Client: The target is a DUF892 family protein from Thermoleophilia.

Target sequence: MARRPIDSYLNDHLAGATLGCDLAEHIRSMNEGTPLGEVMASVAAEIEKDRDTLRQLMQRLEISENRVKRAGGWVAEKVSRVKFSGLSSGEPELGTFMALEGLSLGIEGKADLWRALAQVTDEFAPVAALDLDELIARAESQRSVVERERMACARRALADS

Starting minibinder: SLAEAYREARREYDELAREIEESGVKDDAEADYFKGRAEDIVERFPNIDPIIIAVLKTIVELLS

The predicted pose of the binder on its target:
């Protein structure tokens, strides 16, 4: 049986959402007891909620979900692309700044997912059942919060002193 | 030192990524193997870099 293009697309975004959850949670744990840690706890909870929405959509679309199918293509393809050299040993401010940038870009990718799905509501009843305008607004709000935090630490991360 | 721990963690991450890219994850045995590799790195280097740790934890979750 041939796979639908939407199956591959949603699996890729589910893995990306999982990375977003883990990234937000790790930033939270590294900054426990600080305002940034509190903001990341809230952002992580919102991202987890949206990942659950995506999972439920995939279940209603009857997309197959075993760990080999779920992970195999994403892990093989995306892990090899995470060969960035930008993570600083011994520079925790730069590390936090880069992690916030990765999270910001990941949330924009989530908004792109919802915008793309809005174009196919007539093809898929489970997609039509989503409040896509609300999901887009949630992603925009989440990114705005992350960008504010990223800008707040940018000088500490990038300035030579 | 933190710098030495980061370099070691990065080396192990790069090796894991290379192995996954070359072999793929084709069955449950390979999934268990790569999951265990990722878990071991996280256990030994839990506070190195947010992005490396997040990717490794994601690998564990996807292969669970």
């Amino acid at each position: 049986m041939a796979r639908r293009p939407i199956d591959s697309y949603l699996n890729d975004h589910l893995a990306g959402a999982t990375l977003g959850c883990d990234l937000a949670e790790h930033i939270r744990s590294m900054n426990e007891g600080t305002p940034l840690g509190e903001v990341m706890a809230s952002v992580a909870a919102e991202i987890e909620k949206d990942r659950d929405t995506l999972r439920q959509l995939m279940q209603r679309l009857e997309i197959s979900e075993n760990r080999v199918k779920r992970a195999g293509g994403w892990v093989a393809e995306k892990v090899s692309r995470v060969k960035f050299s930008g993570l600083s040993s011994g520079e925790p401010e730069l590390g936090t700044f880069m992690a916030l940038e990765g999270l910001s870009l990941g949330i924009e990718g989530k908004a792109d997912l919802w915008r793309a799905l809005a174009q196919v509501t007539d093809e898929f009843a489970p997609v039509a059942a989503l409040d896509l305008d609300e999901l887009i607004a949630r992603a925009e709000s989440q990114r705005s919060v992350v960008e504010r935090e990223r800008m707040a630490c940018a000088r500490r991360a990038l300035a030579d002193s | 030192s933190l710098a030495e721990a980061y370099r070691e963690a990065r080396r192990e991450y790069d090796e894991l990524a290379r192995e996954i890219e070359e072999s793929g994850v084709k069955d449950d045995a390979e999934a268990d193997y790569f999951k265990g590799r990722a878990e071991d790195i996280v256990e030994r280097f839990p506070n190195i870099d947010p992005i490396i740790i997040a990717v490794l934890k994601t690998i564990v979750e996807l292969l669970s």

Consultant: Every structure and binding outcome we discuss is a computed prediction, not a measurement.

Client: In the binder's third helix, L62 packs against the target's A15, A71, W74 and V75, and its backbone hydrogen-bonds to R70. What does L62Y do?

Consultant: Predicted binding is reduced, and the mutant has no reliable placement on the target. Tyrosine is probably too bulky and polar for this largely hydrophobic pocket. The starting design remains the parent sequence.

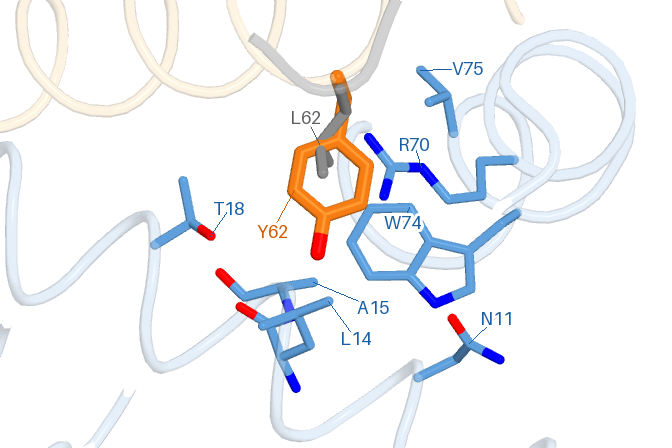
L62Y near target A15, R70, W74 and V75, with the old side chain gray, the new one orange and target residues blue. In every panel, a dashed line is a polar contact in that particular model; the text goes by what most predictions agree on, which may be fewer bonds.

Client: What about A3K+R10K+P46Y+I59V? A3 has no steady contact, R10 lies against target F84 and hydrogen-bonds to its backbone, loop residue P46 grazes target H26, and I59 touches target V79.

Consultant: This mutant ranks higher and becomes the parent sequence. Y46 rests on H26 and adds a backbone hydrogen bond to it, while V59 meets target V75. K10 keeps only the F84 packing, and K3 stays free. The fuller H26 contact may help, but no substitution is isolated.

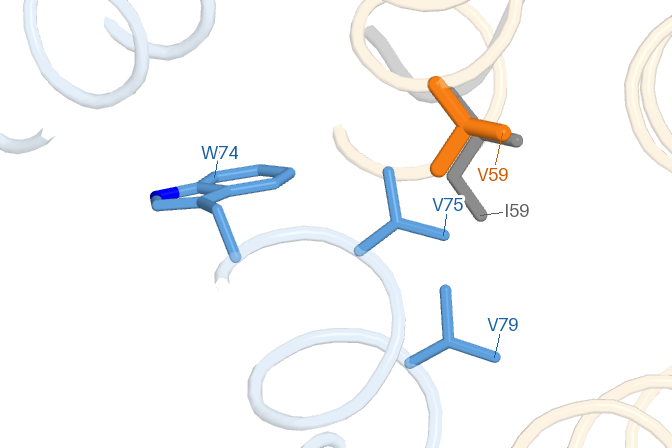
I59V beside target W74, V75 and V79.

Client: How does Y13I+V25A+Y46P+V55A fare? In helix 1, Y13 touches target V79 and F84 and hydrogen-bonds to the backbone of V79 and V82. V25 brushes target V68, G72 and V75, Y46 holds H26, and V55 meets target K78 and V82.

Consultant: It ranks lower. The binder shifts, I13 and A55 touch only V79, and P46 loses H26. Smaller side chains plausibly leave the interface less well filled.

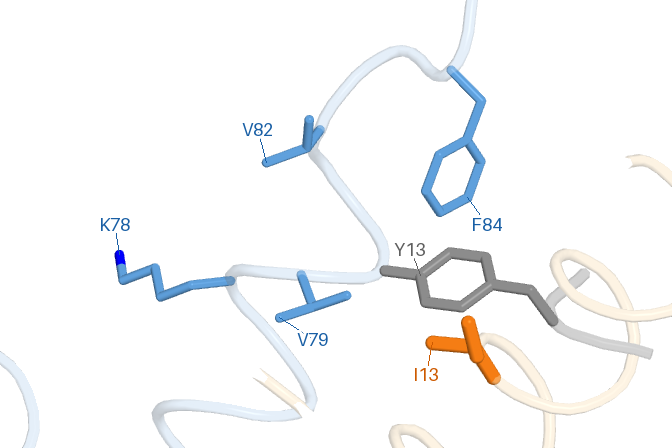
Y13I with target K78, V79, V82 and F84.

Client: Take A17R+D32T+L62V. A17 sits against target V79, D32 in helix 2 forms a salt bridge with target R67, and L62 occupies its pocket.

Consultant: Predicted affinity is far lower, with no convincing bound arrangement. Crowding at V79, a missing charge pair and an underfilled pocket are all possible causes.

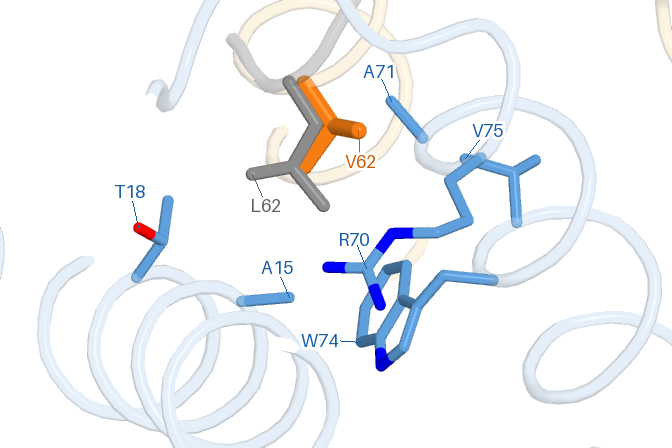
L62V among target A15, A71, W74 and V75.

Client: And A17Q+D28N+P50A? A17 touches V79, D28 binds target R67 through its charge and its backbone, and P50 in helix 3 rests on target G95 and A99.

Consultant: The predicted effect is strongly negative, and the complex is uncertain. Asparagine cannot keep the salt bridge, though either accompanying substitution could matter as much.

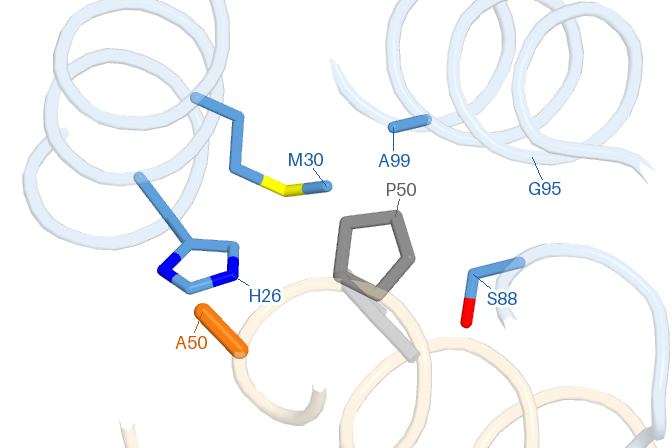
P50A laid onto the parent's pose, near target H26, G95 and A99.

Client: What does Y13F do alone? It removes the hydroxyl from a residue that hydrogen-bonds to the target backbone and touches V79 and F84.

Consultant: It is predicted to diminish binding. F13 contacts target V79, V82 and K83, but the hydrogen bonds go, and the binder's Y6, A9 and K10 all leave F84. In this parent sequence, the new packing apparently does not repay those losses.

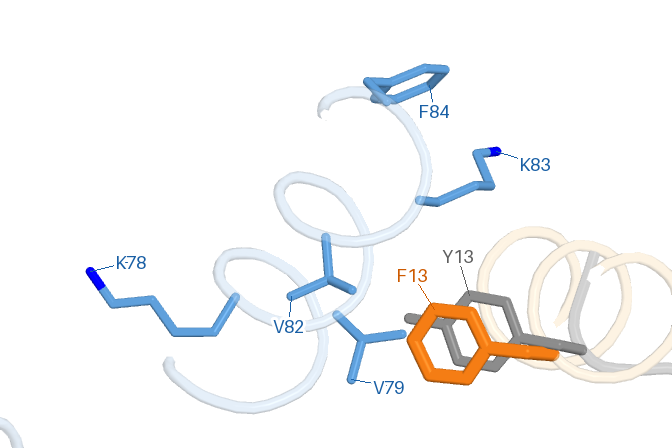
Y13F beside target V79, V82, K83 and F84.

Client: Consider V25L+E61Y+L63Y. V25 only skims the target, while E61 touches target T18 and lies near the like-charged D22. L63 meets target V75, with a backbone hydrogen bond to R67.

Consultant: Predicted binding is greatly reduced, and no dependable complex emerges. Two added aromatic rings may crowd the end of helix 3.

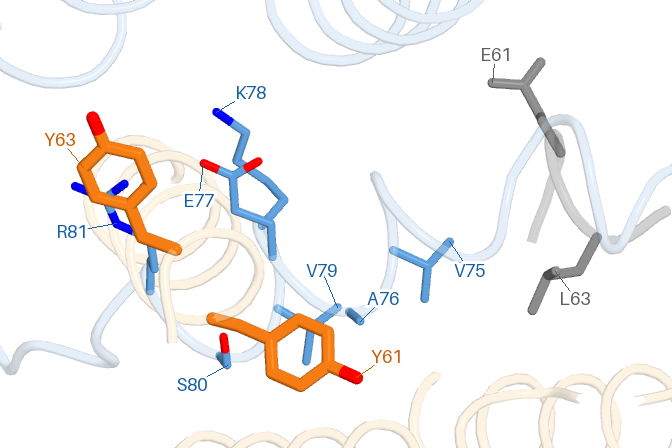
E61Y+L63Y laid onto the parent's pose, with target V75 through R81.

Client: What happens with K26Q+A31P+Y46F+L62M? K26 grazes target V68, A31 lies against R67, Y46 holds H26, and L62 fills its pocket.

Consultant: The mutant ranks far lower and cannot be placed with confidence. Proline could distort helix 2 beside R67, and methionine may fit the pocket less well, but these effects cannot be separated.

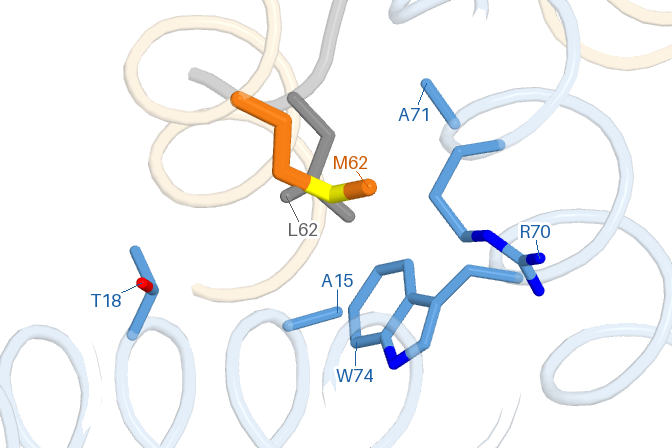
L62M among target A15, T18, R70, A71 and W74.

Client: How about L2I+A9G+D27E? L2 makes no lasting contact, A9 touches target F84, and loop residue D27 just reaches target V68.

Consultant: Predicted binding is improved, so this becomes the parent sequence. I2 and G9 have no steady partners, and E27 still only brushes V68. Binder V25 settles on target G72, while I20 leaves target V75. These contacts do not explain the gain.

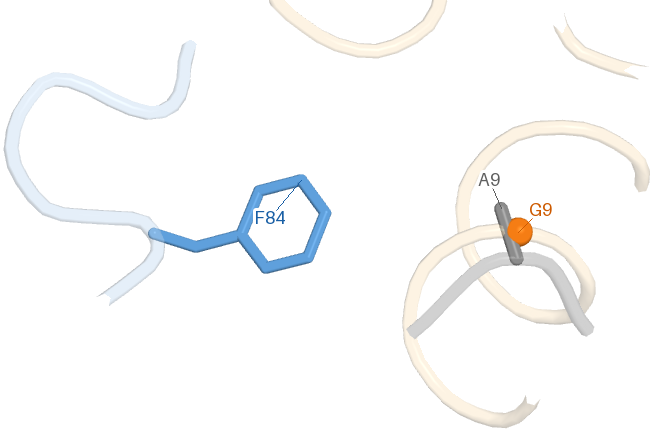
A9G beside target F84.

Client: Then K10Y+V25N+D32T+T58Y? K10, V25 and D32 meet target F84, G72 and R67, respectively. In helix 3, T58 nestles among target T18, L19 and W74, hydrogen-bonding to D22 and the L19 backbone.

Consultant: Predicted affinity is much lower, with no trustworthy placement. Tyrosine probably cannot fit threonine's snug site, and losing D32's charge may add to the cost.

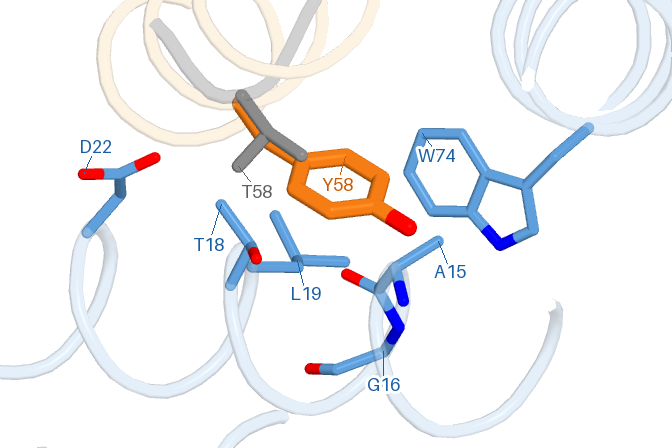
T58Y laid onto the parent's pose, near target T18, L19, D22 and W74.

Client: What of K10E+Y46R+V55P? K10 touches F84, Y46 lies on H26 and hydrogen-bonds to target S29, and V55 meets target V82.

Consultant: This set is predicted to diminish binding sharply, leaving the bound geometry unresolved. Proline in the middle of helix 3 is a natural suspect because it interrupts helical hydrogen bonding, although two charges also change.

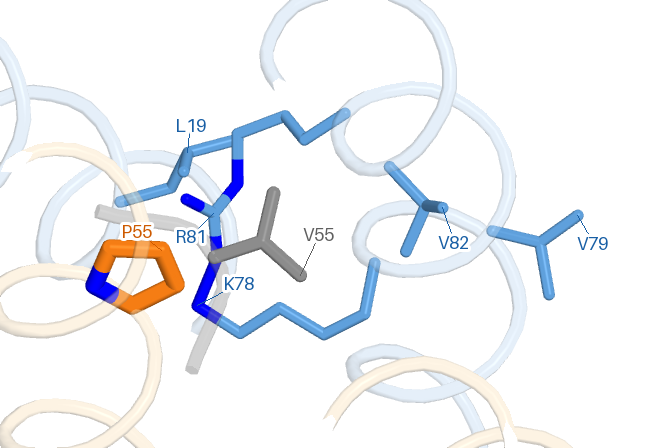
V55P near target L19, K78, V79 and V82.

Client: And K10H+I48E+L63I? K10 and loop residue I48 both touch target F84, while L63 contacts V75 and R67.

Consultant: It ranks far below the parent sequence, without a credible complex. A carboxylate beside the nonpolar F84 could be costly, as could a beta-branched residue at the end of helix 3.

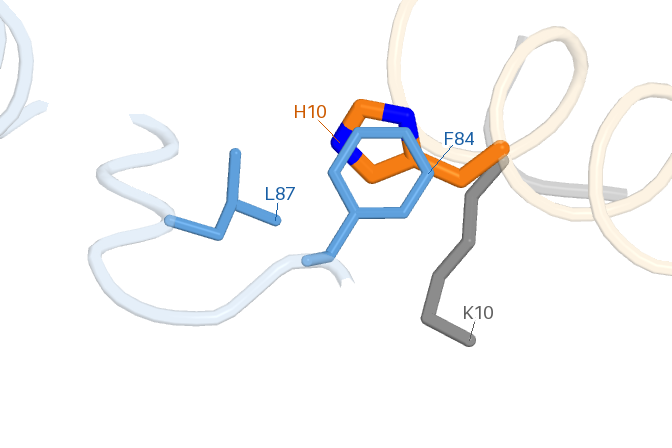
K10H laid onto the parent's pose, beside target F84 and L87.

Client: What does I51F+T58E+E61R give? I51 packs against target M98 and A99, T58 hydrogen-bonds to target D22, and E61 sits close to that same acid.

Consultant: The predicted effect is heavily negative, and the binder's position is uncertain. Arginine might suit D22, but E58 would bring a new negative charge beside it, and F51 may be too large.

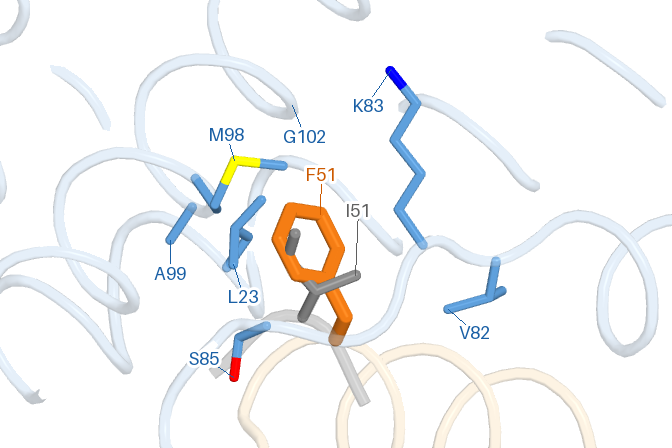
I51F among target L23, V82, M98 and A99.

Client: How does Y13F behave in the present parent sequence? Here Y13 touches target V79 and F84 and hydrogen-bonds to the V79 backbone.

Consultant: This time it is predicted to boost binding, and it is carried forward. F13 again meets V79, V82 and K83, but now binder K10 hydrogen-bonds to the K83 backbone, D14 leans on K83, and K3 forms a salt bridge with target E91. Binder V55 loses V82. The two backgrounds differ only by L2I+A9G+D27E, which may let helix 1 find contacts that offset the missing hydroxyl.

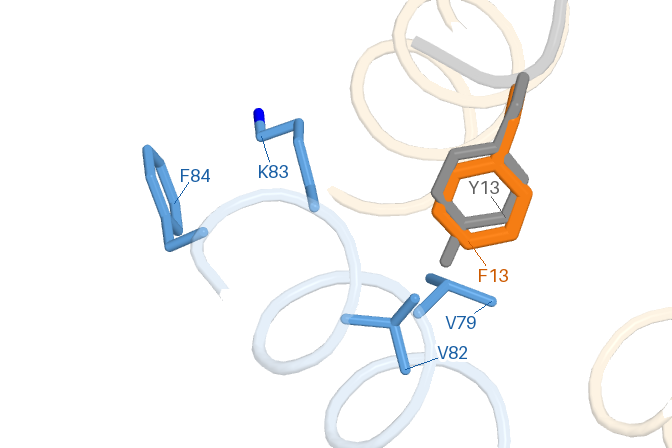
Y13F with target V79, V82, K83 and F84.

Client: R11K+E27D+R37K preserves every charge. Neither arginine has a steady target contact, and E27 only grazes V68. What happens?

Consultant: Predicted binding is much reduced. The new residues are just as peripheral, but binder D49 loses a hydrogen bond to the target S88 backbone, and V55 leaves target L19. Binder Y6, I20 and D28 gain packing, so the size of the drop is unexplained.

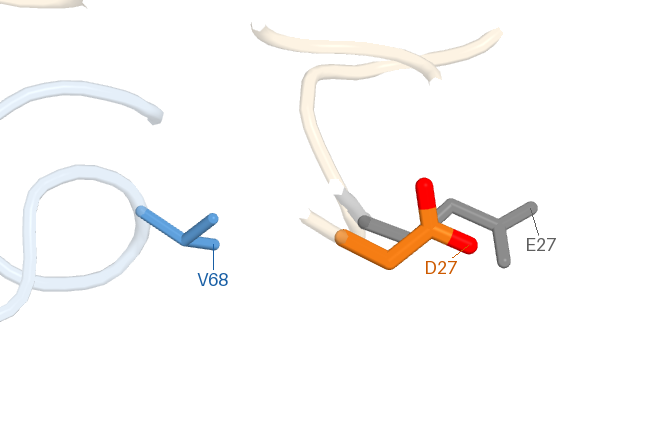
E27D beside target V68.

Client: What about E21D+K26M+I51V+E61Q? In helix 1, E21 hydrogen-bonds to target S80 and pairs with K83. K26 skims V68, I51 contacts target L87, M98 and A99, and E61 touches T18.

Consultant: Predicted affinity is far lower, and no reliable arrangement appears. The shorter side chains at 21 and 51 may fail to reach their partners.

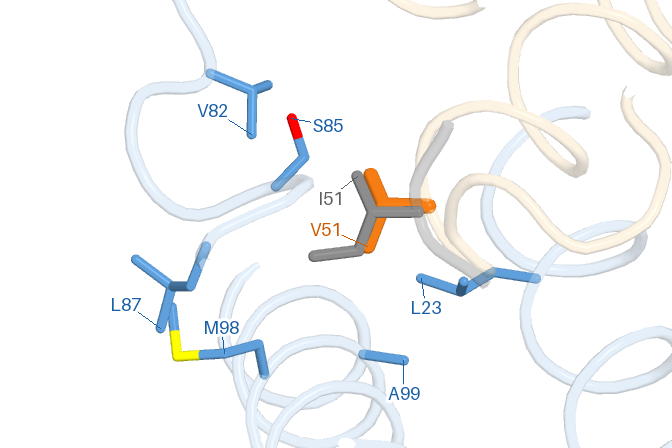
I51V near target L23, L87, M98 and A99.

Client: And E30S alone? E30, in helix 2, has no steady partner on the target.

Consultant: The mutant ranks much lower. S30 has no partner either, yet binder D49 and I51 come off target L87, and D49 loses its bond to the S88 backbone. The effect seems indirect, with no clear mechanism.

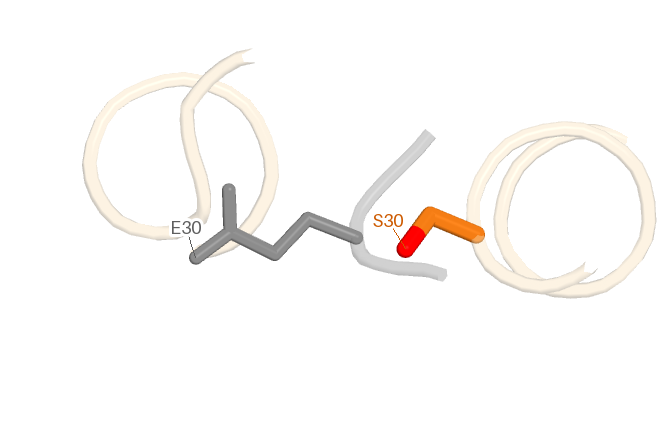
E30S, with no target residue close enough to draw.

Client: What does E27D do by itself, given that E27 hardly reaches V68?

Consultant: Its predicted effect is strongly negative, even without the two lysine substitutions. D27 still brushes V68, and again binder D49 loses the S88 backbone and V55 loses L19, despite gains elsewhere. The local contact offers no explanation.

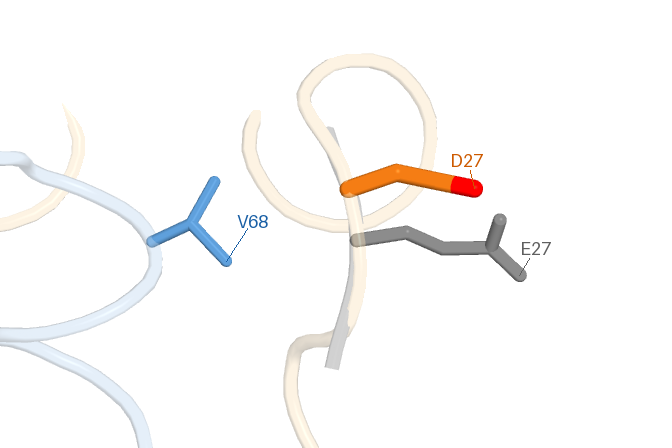
E27D next to target V68.

Client: How does E27D+E30S+I48A fare? E27 grazes V68, E30 has no steady contact, and I48 now only skims target S88.

Consultant: Predicted binding is improved, and the mutant becomes the parent sequence. None of the new residues makes a firm contact. Elsewhere, binder I2 reaches target P92, K57 hydrogen-bonds to target H26, and E61 pairs with target R51, while D49 loses a bond to S88 and I52 leaves L87. E27D and E30S each rank far lower alone, so the combination may seat the binder differently. I48A has no single mutant and cannot take the credit.

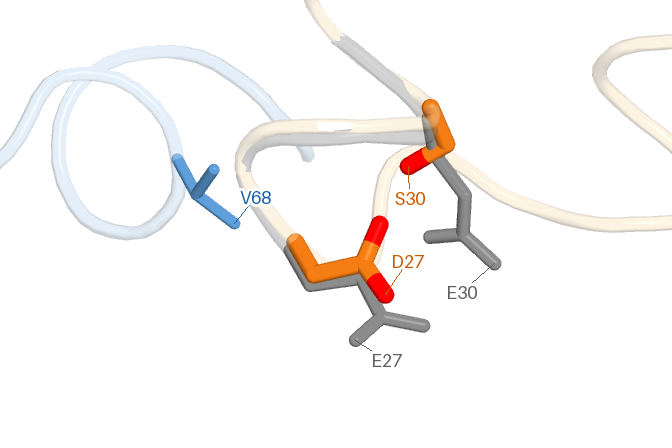
E27D+E30S with target V68.

Client: Which design comes out best overall?

Consultant: That one, which ranks far higher than the start. It carries L2I+A3K+A9G+R10K+Y13F+E30S+P46Y+I48A+I59V, with position 27 back at its original aspartate.

Final sequence: SIKEAYREGKREFDELAREIEESGVKDDASADYFKGRAEDIVERFYNADPIIIAVLKTVVELLS

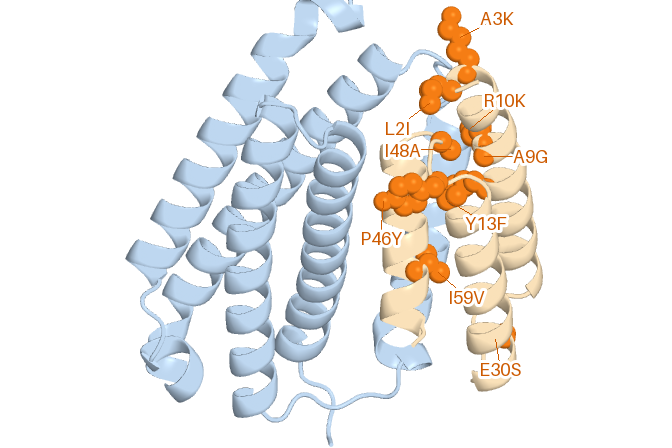
The whole final complex, with the target pale blue, the binder pale orange and side chains that differ from the start as orange spheres.

Client: So what does this target want from a binder?

Consultant: The predictions favor a closely fitted helix 3 with modestly sized side chains. Binder L62 fills the pocket of target A15, A71 and W74, and the small, polar T58 hydrogen-bonds to target D22. Aliphatic I51 covers target L87, M98 and A99, V55 meets target L19 and K78, and V59 and L63 share target V75. From helix 1, F13, A17 and I20 offer a nonpolar face to target V79, although phenylalanine outranks tyrosine in only one of two backgrounds.

Around that core, the favored design matches charges: binder D28 and D32 with target R67, E21 with target K83, E61 with target R51, and K3 with target E91. The loop's Y46 supplies a ring for target H26 and M30 and a hydrogen bond to S29.

The predictions disfavor tyrosine at 62. Mutants with bulky residues at 58, prolines within helices, resized side chains at 51 or neutralized partners for R67 also rank far lower, though that evidence comes from combined substitutions. Avoid assuming that peripheral positions such as 27 and 30 are free to change, since their predicted effects depend on the rest of the sequence.